# Contact between a nanobody and the helix-strand face of a YbjN domain protein

The surface that the binder covers belongs to a bacterial YbjN domain-containing protein. It combines helix faces, a short stretch of strand and the loops beside them. Much of it is polar, rich in threonine, serine, asparagine and glutamine, with leucine, isoleucine, valine and alanine offering greasy ground between. One helix also carries an aspartate and lysines. The binder is a nanobody, which meets this surface with its three variable loops (CDR1, CDR2 and CDR3) and part of its framework.

Every structure and every verdict below is a prediction model's view of the interface; nothing here has been measured in a laboratory. Whether any of these designs really binds is unknown.

The target, which may be one domain of a longer protein, has the sequence: MSEKKQTDIELIISYLKHLNIDDQETQKAPNIWVVRQNDADIYIIVAGGFVILQSKIMDVPKANTPTLYRKILELNDNIQESLGAAFGVNKNNEVILKMLRPTKTLSLNDFTYYLTSIAYVADKQIKALKTRFAS

The starting nanobody, the initial reference, has the sequence: EVQLVESGGGLVQTGDSLRLSCAASGSIPGIYAMAWFRQAPGKQRELVARVYLGNSTKYADFAKVRFTISRDTAKQTVYLQMSSLRPEDTAVYYCAVKHGDDDYWGQGTQVTVSS

The predicted pose of the binder on its target:
Amino acid sequence: MSEKKQTDIELIISYLKHLNIDDQETQKAPNIWVVRQNDADIYIIVAGGFVILQSKIMDVPKANTPTLYRKILELNDNIQESLGAAFGVNKNNEVILKMLRPTKTLSLNDFTYYLTSIAYVADKQIKALKTRFAS
Amino acid sequence: EVQLVESGGGLVQTGDSLRLSCAASGSIPGIYAMAWFRQAPGKQRELVARVYLGNSTKYADFAKVRFTISRDTAKQTVYLQMSSLRPEDTAVYYCAVKHGDDDYWGQGTQVTVSS
Repeated sequence: MSEKKQTDIELIISYLKHLNIDDQETQKAPNIWVVRQNDADIYIIVAGGFVILQSKIMDVPKANTPTLYRKILELNDNIQESLGAAFGVNKNNEVILKMLRPTKTLSLNDFTYYLTSIAYVADKQIKALKTRFAS
Repeated sequence: EVQLVESGGGLVQTGDSLRLSCAASGSIPGIYAMAWFRQAPGKQRELVARVYLGNSTKYADFAKVRFTISRDTAKQTVYLQMSSLRPEDTAVYYCAVKHGDDDYWGQGTQVTVSS
């Protein structure tokens, strides 16, 4: 494990402790933590001098797919709804909400802002999009 | 700036239940903990319960069995379910949030428990 990667892991651990998040119970791999917030699981991933925050919103359903894709594009365009994260569809046909930030200047306040933002958006849109599209 | 609006207080009898609510508005990103405090006449304000991002909780000893804190992140609302209320629970209950380096407080809601 590179010295930079280990330093970034220790940075995230220190931030989770300040937020009263149990870093050992949430840790799923040396560089990965999962924080559950209501309906959302927020993955925190340290790699390559970056932190990635991501959450699965839903599986892409078999019907109404163009309407869903239009809606997630509209959410991305609305800064108040996306708060700096981006919705996308991955190779496993999952709607994913994702944010990437460099660790070099990542303060506790920045990390707290990013983590709380993605947790809010993810929880809100899991409820809203599943209600509209998952049946 | 975060604004907090408490509701659910009132006059009840010993043994009753109450549910307090507190909705946060304004600068919502950055709120990582929400809490209830209480202050009885002539006493210092004391923590009742706090819930953090990721749902870890802290309770005062008097609240551990009888009170439950919960949070709805999509609504940015914190709840305090109080059961088996006693006259010593009479106090003004305050909602508080931690937002970055700052603490924000509501105006308080009165809970009065009669015998």

Residues are numbered sequentially along each chain, not by an antibody scheme. In the starting model, the binder's CDR1 lies near Leu19, Thr112, Tyr113 and Thr116 of the target, CDR2 near Asn20, Gln37 and Leu115, and CDR3 near Asn109. The binder's framework residues Arg71 to Gln76 reach Gln37, Asn38, Tyr120, Asp123, Lys124 and Lys127. Each variant below is compared with the reference current at that point.

## The centre of CDR2 and its neighbouring loops

The variant L53F/G54K alters two adjacent residues in the binder's CDR2. In the reference, Leu53 packs against the target's Gln37 and Leu115, while the backbone of Gly54 hydrogen-bonds to Gln37. L53F/G54K is predicted to weaken binding to the target by a large margin, so the reference stands. Phe53 now touches Val35, Gln37, Leu115, Thr116 and Ala119, and Lys54 lies against Ile21 and Val35. The binder's framework, however, loses the backbone hydrogen bond from Arg71 to Asn38 and the salt bridge from Asp72 to Lys127. The added bulk probably disturbs the neighbouring contacts, though the pair cannot be separated.

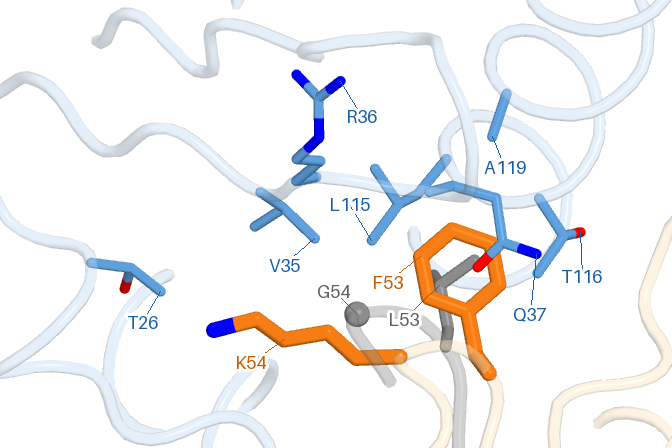
Close-up of L53F/G54K, with the old side chains in gray, the new ones in orange and target residues including Val35, Gln37, Leu115 and Ala119 in blue. In every panel, a dashed line is a polar contact in that particular model; the text goes by what most predictions agree on, which may be fewer bonds.

G30T/D101S touches two loops of the binder. Gly30, in CDR1, makes a backbone hydrogen bond to the target's Thr116; Asp101, in CDR3, hydrogen-bonds to Asn109. Predicted binding to the target under G30T/D101S is severely impaired, and neither replacement is kept. The model does not place the new residues reliably, so no contacts can be read. Thr30 adds a side chain where there was none, and Ser101 removes a charge; which of these matters more remains open.

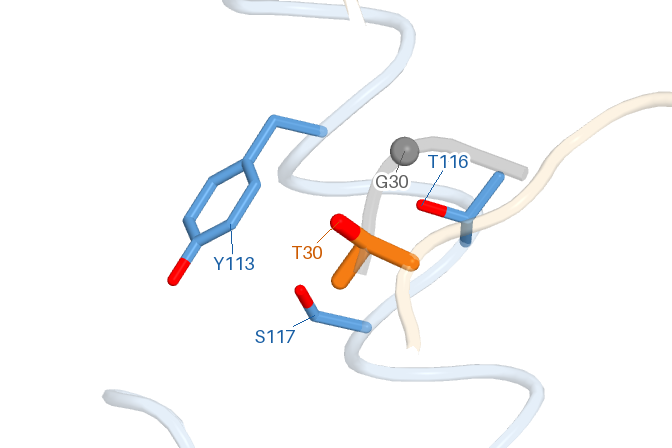
Close-up of G30T beside Tyr113, Thr116 and Ser117 of the target.

Y52N replaces an aromatic residue of the binder's CDR2. Tyr52 packs against the target's Asn20. Under the Y52N variant, interaction with the target is predicted to be disfavoured, by a clear but not extreme margin, and Tyr52 stays in the reference. Asn52 makes only slight contact with Leu19, Asn20 and Gln37, and the neighbouring Ser56 loses a hydrogen bond to Asn20, although Leu53 gains contact with Thr116. The likely reason is size: asparagine is smaller than tyrosine and has no ring to cover Asn20.

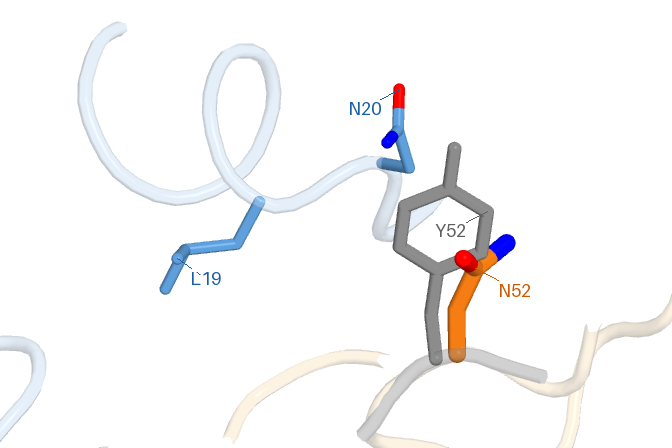
Close-up of Y52N beside Leu19 and Asn20 of the target.

## The tip of CDR3 and the CDR2 glycine

G100Y places a large aromatic side chain in the binder's CDR3. Gly100 makes little more than passing contact with the target's Asn109. The G100Y form of the binder is predicted to grip the target more tightly, a clear gain, and it becomes the new reference. Tyr100 packs against Asn109, Thr112 and Tyr113. The ring probably covers helix surface that glycine, having no side chain, leaves exposed.

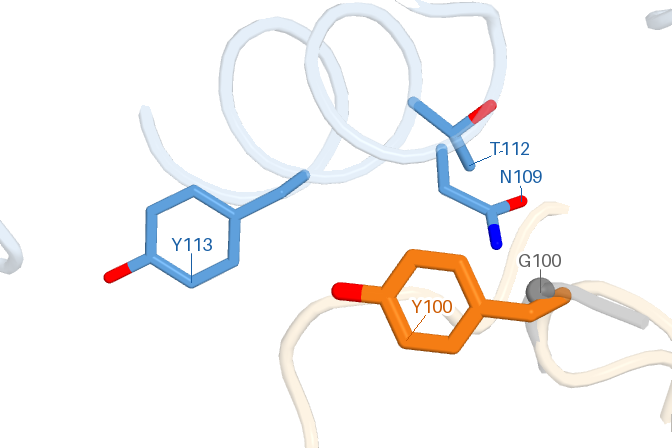
Close-up of G100Y beside Asn109, Thr112 and Tyr113 of the target.

G54F returns to the CDR2 glycine, now without a change at position 53. Gly54 still offers its backbone to the target's Gln37. The binder bearing G54F is predicted to underperform the reference by a wide margin, and glycine is retained. Phe54 in fact touches much more of the target: Ile21, Val35, Arg36, Gln37, Leu115 and Ala119. Yet its own backbone hydrogen bond disappears, as does that from Arg71 to Asn38, and Leu53 no longer packs against Gln37. The bulky ring seems to gain its contacts at the expense of those around it.

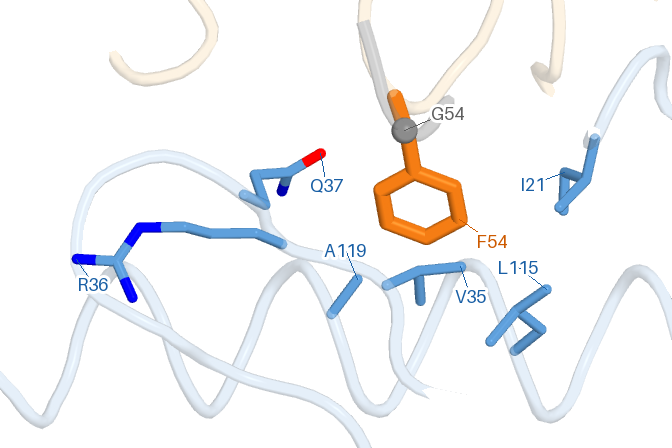
Close-up of G54F beside Ile21, Val35, Gln37, Leu115 and Ala119 of the target.

G54R puts a long, positively charged side chain at the same CDR2 position, where the reference has only the glycine's backbone bond to the target's Gln37. G54R is predicted to weaken binding to the target greatly, and the reference is unchanged. The model gives no dependable position for Arg54, so its contacts are unknown. Acidic target residues lie nearby, but any attraction to them does not rescue the variant; the size of the side chain is again a plausible obstacle.

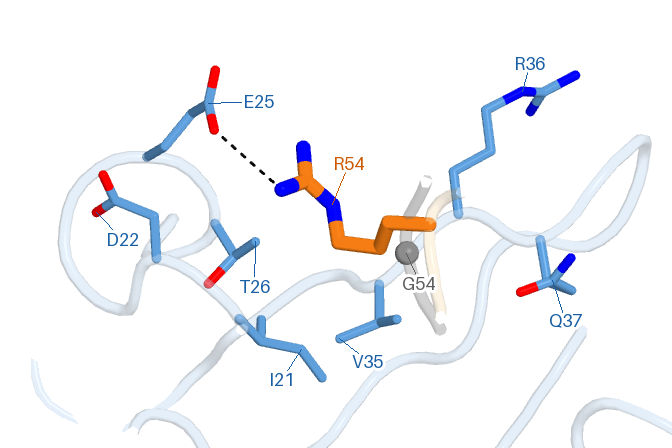
Close-up of G54R beside Asp22, Glu25, Arg36 and Gln37 of the target.

Y52K/Y100L removes an aromatic ring from CDR2 and another from CDR3. In the reference, Tyr52 packs against the target's Asn20, and Tyr100 against Asn109, Thr112 and Tyr113. Predicted binding to the target under Y52K/Y100L is heavily impaired, and both tyrosines remain. Curiously, Lys52 and Leu100 still pack against the same target residues as before. Pro29, Leu53 and Asp101 even gain contacts, while Ser56 loses its hydrogen bond to the backbone of Asn20. The contact list does not account for so large a drop; the loss of aromatic character is one possibility, but the two edits are not separated.

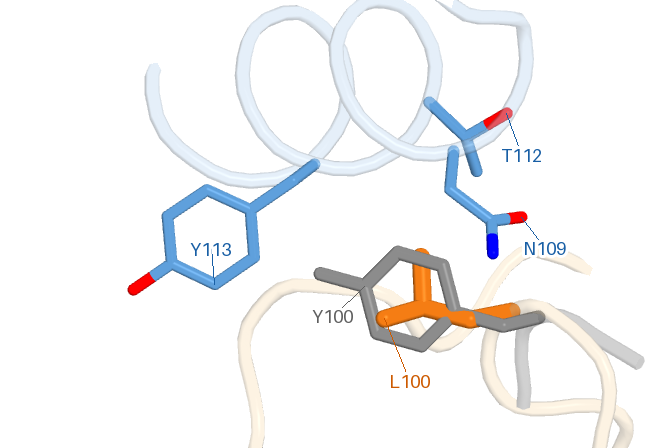
Close-up of Y100L beside Asn109, Thr112 and Tyr113 of the target.

## CDR2 and CDR1 across the helix

L53H/S56T changes the middle and the far side of the binder's CDR2. Leu53 packs against the target's Gln37 and Leu115; Ser56 hydrogen-bonds to Asn20, including its backbone. Under the L53H/S56T variant, interaction with the target is predicted to be strongly disfavoured, and the reference holds. Neither new residue has a trustworthy placement. Histidine is more polar than leucine and so probably suits the ground beside Leu115 less well, but the contribution of Thr56 cannot be told apart.

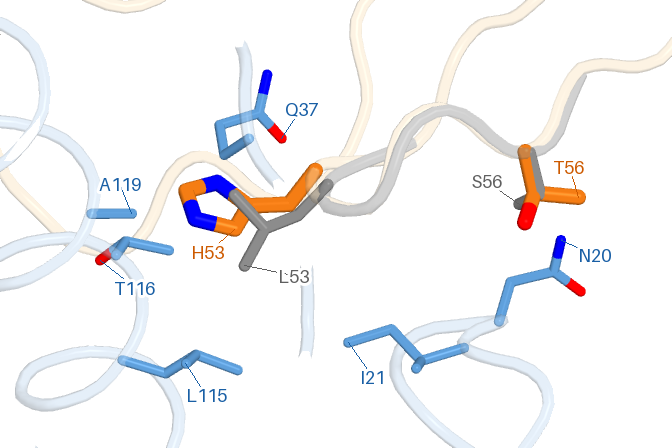
Close-up of L53H/S56T, laid onto the earlier design's pose, beside Asn20, Gln37 and Leu115 of the target.

Y52M exchanges the CDR2 tyrosine for a flexible, greasy side chain. Tyr52 packs against the target's Asn20. The Y52M form of the binder is predicted to grip the target less tightly, a clear loss, and it is set aside. Met52 still packs against Asn20, and Leu53 gains contact with Ile21, but Ser56 loses its hydrogen bond to the backbone of Asn20. Since methionine is also a sizeable side chain, the missing aromatic ring is the likelier cause.

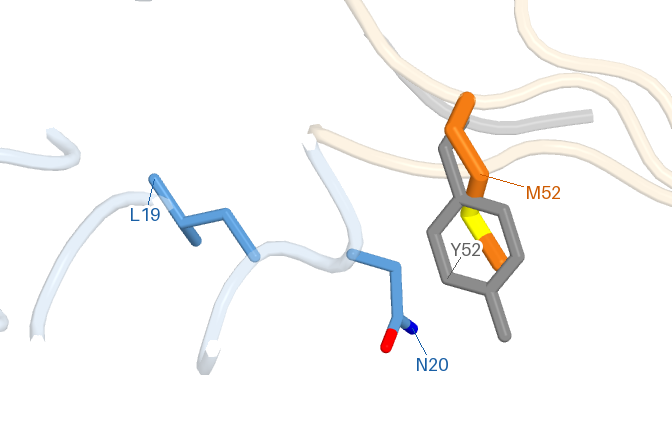
Close-up of Y52M beside Leu19 and Asn20 of the target.

I31F/Y100A combines a CDR1 replacement with one in CDR3. Ile31 only grazes the target's Thr116, whereas Tyr100 packs against Asn109, Thr112 and Tyr113. The binder bearing I31F/Y100A is predicted to fall far short of the reference, which is kept. The model leaves both new residues without a reliable position. Alanine is too small to replace the cover given by Tyr100, which may explain much of the loss, but Phe31 could also contribute.

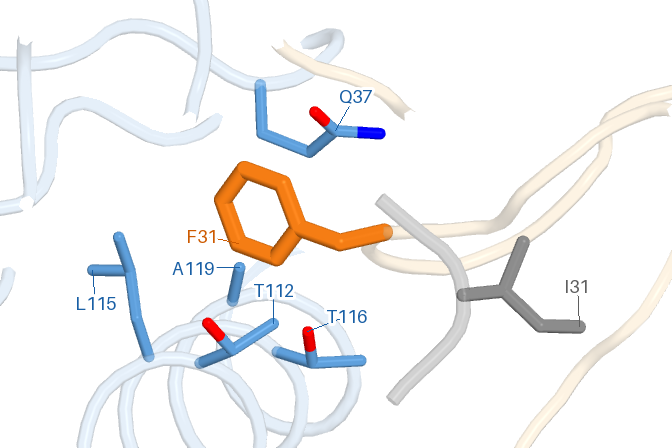
Close-up of I31F beside Thr112, Leu115, Thr116 and Ala119 of the target.

G30E/Y32D brings two negative charges into the binder's CDR1. The backbone of Gly30 hydrogen-bonds to the target's Thr116, and Tyr32 packs against Leu19 and Thr112. G30E/Y32D is predicted to weaken binding to the target severely, and neither edit is carried forward. No contact of Glu30 or Asp32 can be read with confidence. Aspartate is smaller than tyrosine and charged, a probable mismatch for Leu19, while Glu30 adds a side chain beside Thr116; the shares of the two are unresolved.

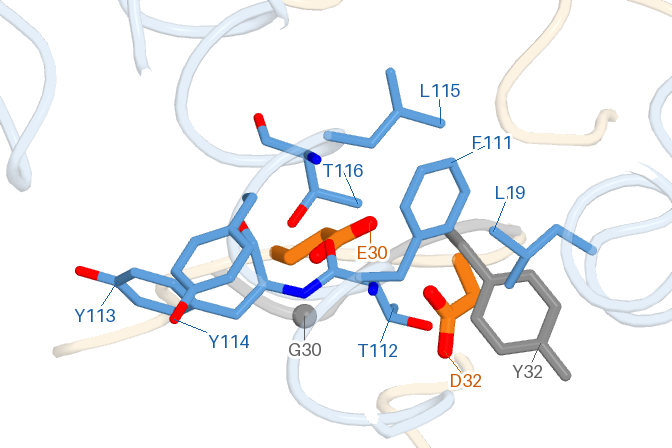
Close-up of G30E/Y32D, laid onto the earlier design's pose, beside Leu19, Thr112 and Thr116 of the target.

L53M swaps one greasy CDR2 side chain for another that is longer and more flexible. Leu53 packs against the target's Gln37 and Leu115. Predicted binding to the target under L53M is clearly improved, and the variant becomes the reference. Met53 keeps both of those contacts and adds Ile21 and Thr116. Its unbranched chain probably follows this mixed surface more closely while remaining nonpolar.

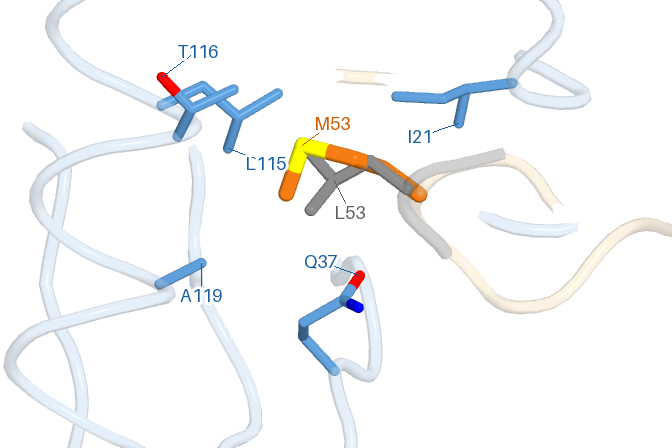
Close-up of L53M beside Ile21, Gln37, Leu115 and Thr116 of the target.

P29Q/G54Y joins a CDR1 edit to one at the CDR2 glycine. Pro29 packs against the target's Tyr113, and the backbone of Gly54 hydrogen-bonds to Gln37. Under the P29Q/G54Y variant, interaction with the target is predicted to be strongly disfavoured, and the reference is left as it was. The new residues cannot be placed with confidence. A bulky side chain at position 54 is a likely contributor, in keeping with G54F and G54R; the effect of Gln29 is hidden.

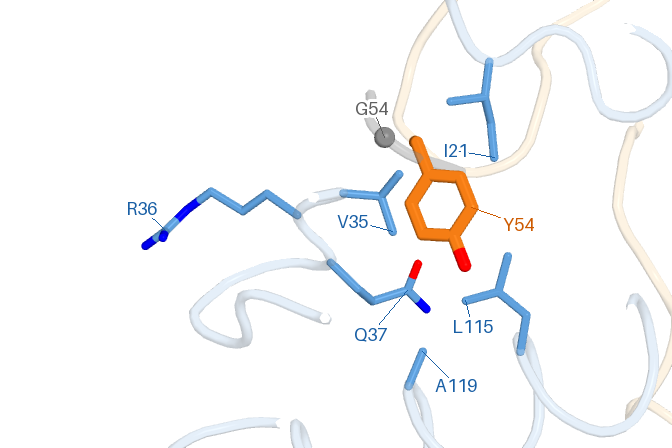
Close-up of G54Y beside Ile21, Val35, Gln37 and Leu115 of the target.

## The CDR1 and CDR2 edges, with CDR3 between

P29A/S56N alters one residue in CDR1 and one in CDR2. Pro29 packs against the target's Tyr113. Ser56, in the current reference, scarcely meets Asn20. The P29A/S56N form of the binder is predicted to grip the target more tightly by a clear margin, and both replacements enter the reference. Ala29 still packs against Tyr113, and the side chain of Asn56 hydrogen-bonds to the backbone of Asn20, while Thr73 gives up its packing against Gln37. The new polar contact may help, but the gain belongs to the pair.

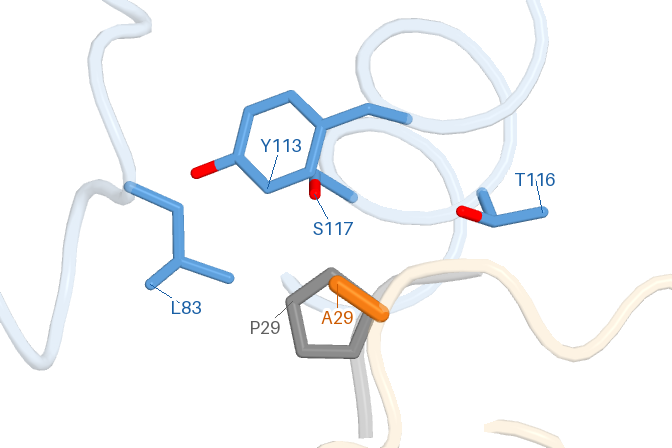
Close-up of P29A beside Tyr113, Thr116 and Ser117 of the target.

Y100S tests the CDR3 position alone. Tyr100 packs against the target's Asn109, Thr112 and Tyr113. The binder bearing Y100S is predicted to underperform the reference badly, and tyrosine stays. Ser100 keeps contact with Asn109 and Thr112 and gains a backbone hydrogen bond to Asn109, but it no longer reaches Tyr113. The small, polar side chain probably cannot make up for the lost ring.

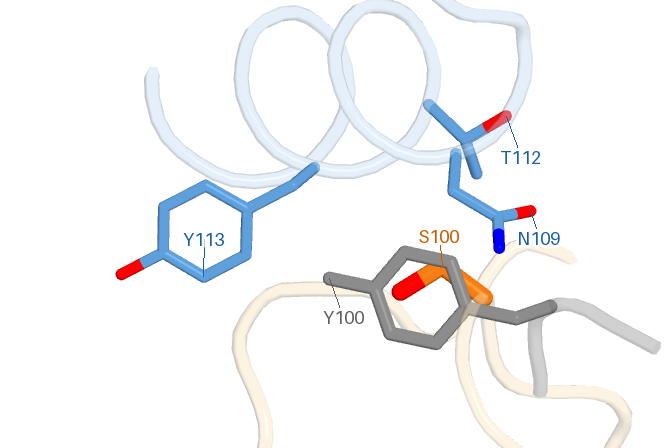
Close-up of Y100S beside Asn109, Thr112 and Tyr113 of the target.

G30E appears again, this time alone. Gly30, in CDR1, contributes its backbone hydrogen bond to the target's Thr116. G30E is predicted to weaken binding to the target by a large margin, and glycine is retained. The model again offers no reliable placement for Glu30. A long, charged side chain probably does not suit this position, and the single edit shows that Glu30 is damaging in the model even with Tyr32 intact.

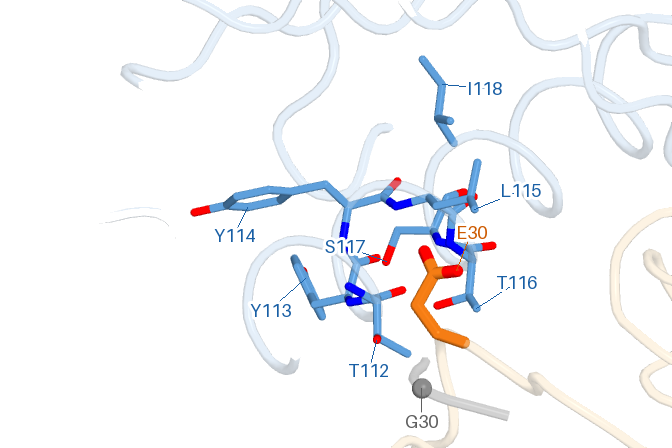
Close-up of G30E, laid onto the earlier design's pose, beside Tyr113, Thr116 and Ser117 of the target.

A29S adds a small polar group to the binder's CDR1. Ala29 packs against the target's Tyr113. Predicted binding to the target under A29S is preserved, with no meaningful difference, and the reference keeps alanine. Ser29 maintains the contact with Tyr113 and gains a hydrogen bond to Ser117. That bond brings no visible benefit, perhaps because polar groups give up water to form it.

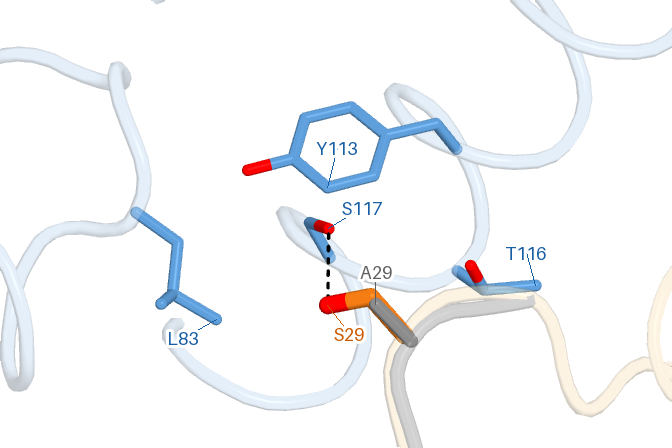
Close-up of A29S beside Tyr113, Thr116 and Ser117 of the target.

N56E replaces a neutral CDR2 side chain with an acidic one. Asn56 hydrogen-bonds to the backbone of the target's Asn20. Under the N56E variant, interaction with the target is predicted to be disfavoured, a clear loss, and asparagine stays. The hydrogen bond is gone, and Glu56 lies close to the target's Glu25. Repulsion between the like charges is the probable reason.

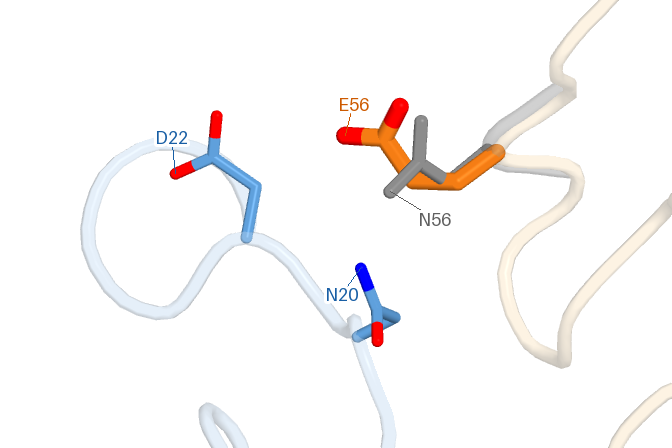
Close-up of N56E beside Asn20 and Asp22 of the target.

## The assembled interface

The best design overall is the reference that carries P29A, L53M, S56N and G100Y together. It is predicted to bind far better than the starting nanobody, and the model is confident of its interface.

The final nanobody has the sequence: EVQLVESGGGLVQTGDSLRLSCAASGSIAGIYAMAWFRQAPGKQRELVARVYMGNNTKYADFAKVRFTISRDTAKQTVYLQMSSLRPEDTAVYYCAVKHYDDDYWGQGTQVTVSS

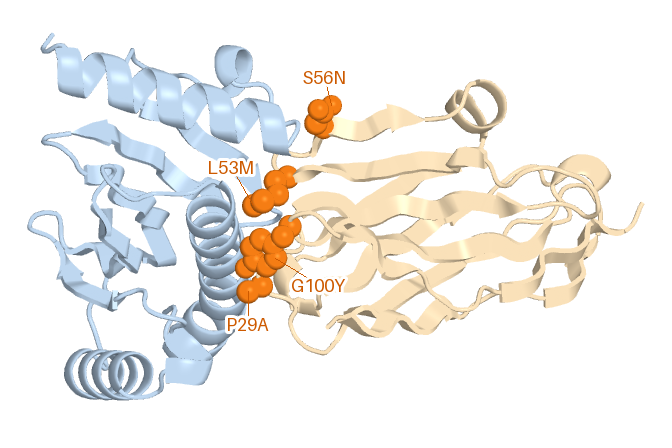
The whole final complex, with the target in pale blue, the binder in pale orange and the side chains that differ from the start shown as orange spheres.

## What this target wants from a binder

The predictions favour a large aromatic side chain at binder position 100, against the target's Asn109, Thr112 and Tyr113. Tyrosine improves on glycine there, and serine alone is much worse; leucine and alanine also fare badly, but only alongside other edits. Position 52 likewise favours tyrosine against Asn20, since asparagine and methionine each cost predicted binding on their own.

At position 53, beside Ile21, Gln37, Leu115 and Thr116, a flexible nonpolar side chain is favoured: methionine surpasses leucine. Phenylalanine and histidine appear only in poor pairs, so their own effects are uncertain.

Glycine is favoured at positions 30 and 54, where the binder's backbone meets Thr116 and Gln37. Glutamate at 30, and phenylalanine or arginine at 54, are each strongly unfavourable alone, even though phenylalanine gains many contacts. More contact is therefore not a sufficient goal.

Position 56 suits a neutral polar side chain that can reach the backbone of Asn20, and acidic groups near Glu25 are best avoided. Asparagine's advantage over serine is less certain, because it arrived together with P29A. At position 29, small residues serve against Tyr113, with alanine and serine predicted to be equivalent.

The framework contacts with Asn38, Asp123 and Lys127 were never varied directly. Keeping them is a cautious choice rather than a tested rule.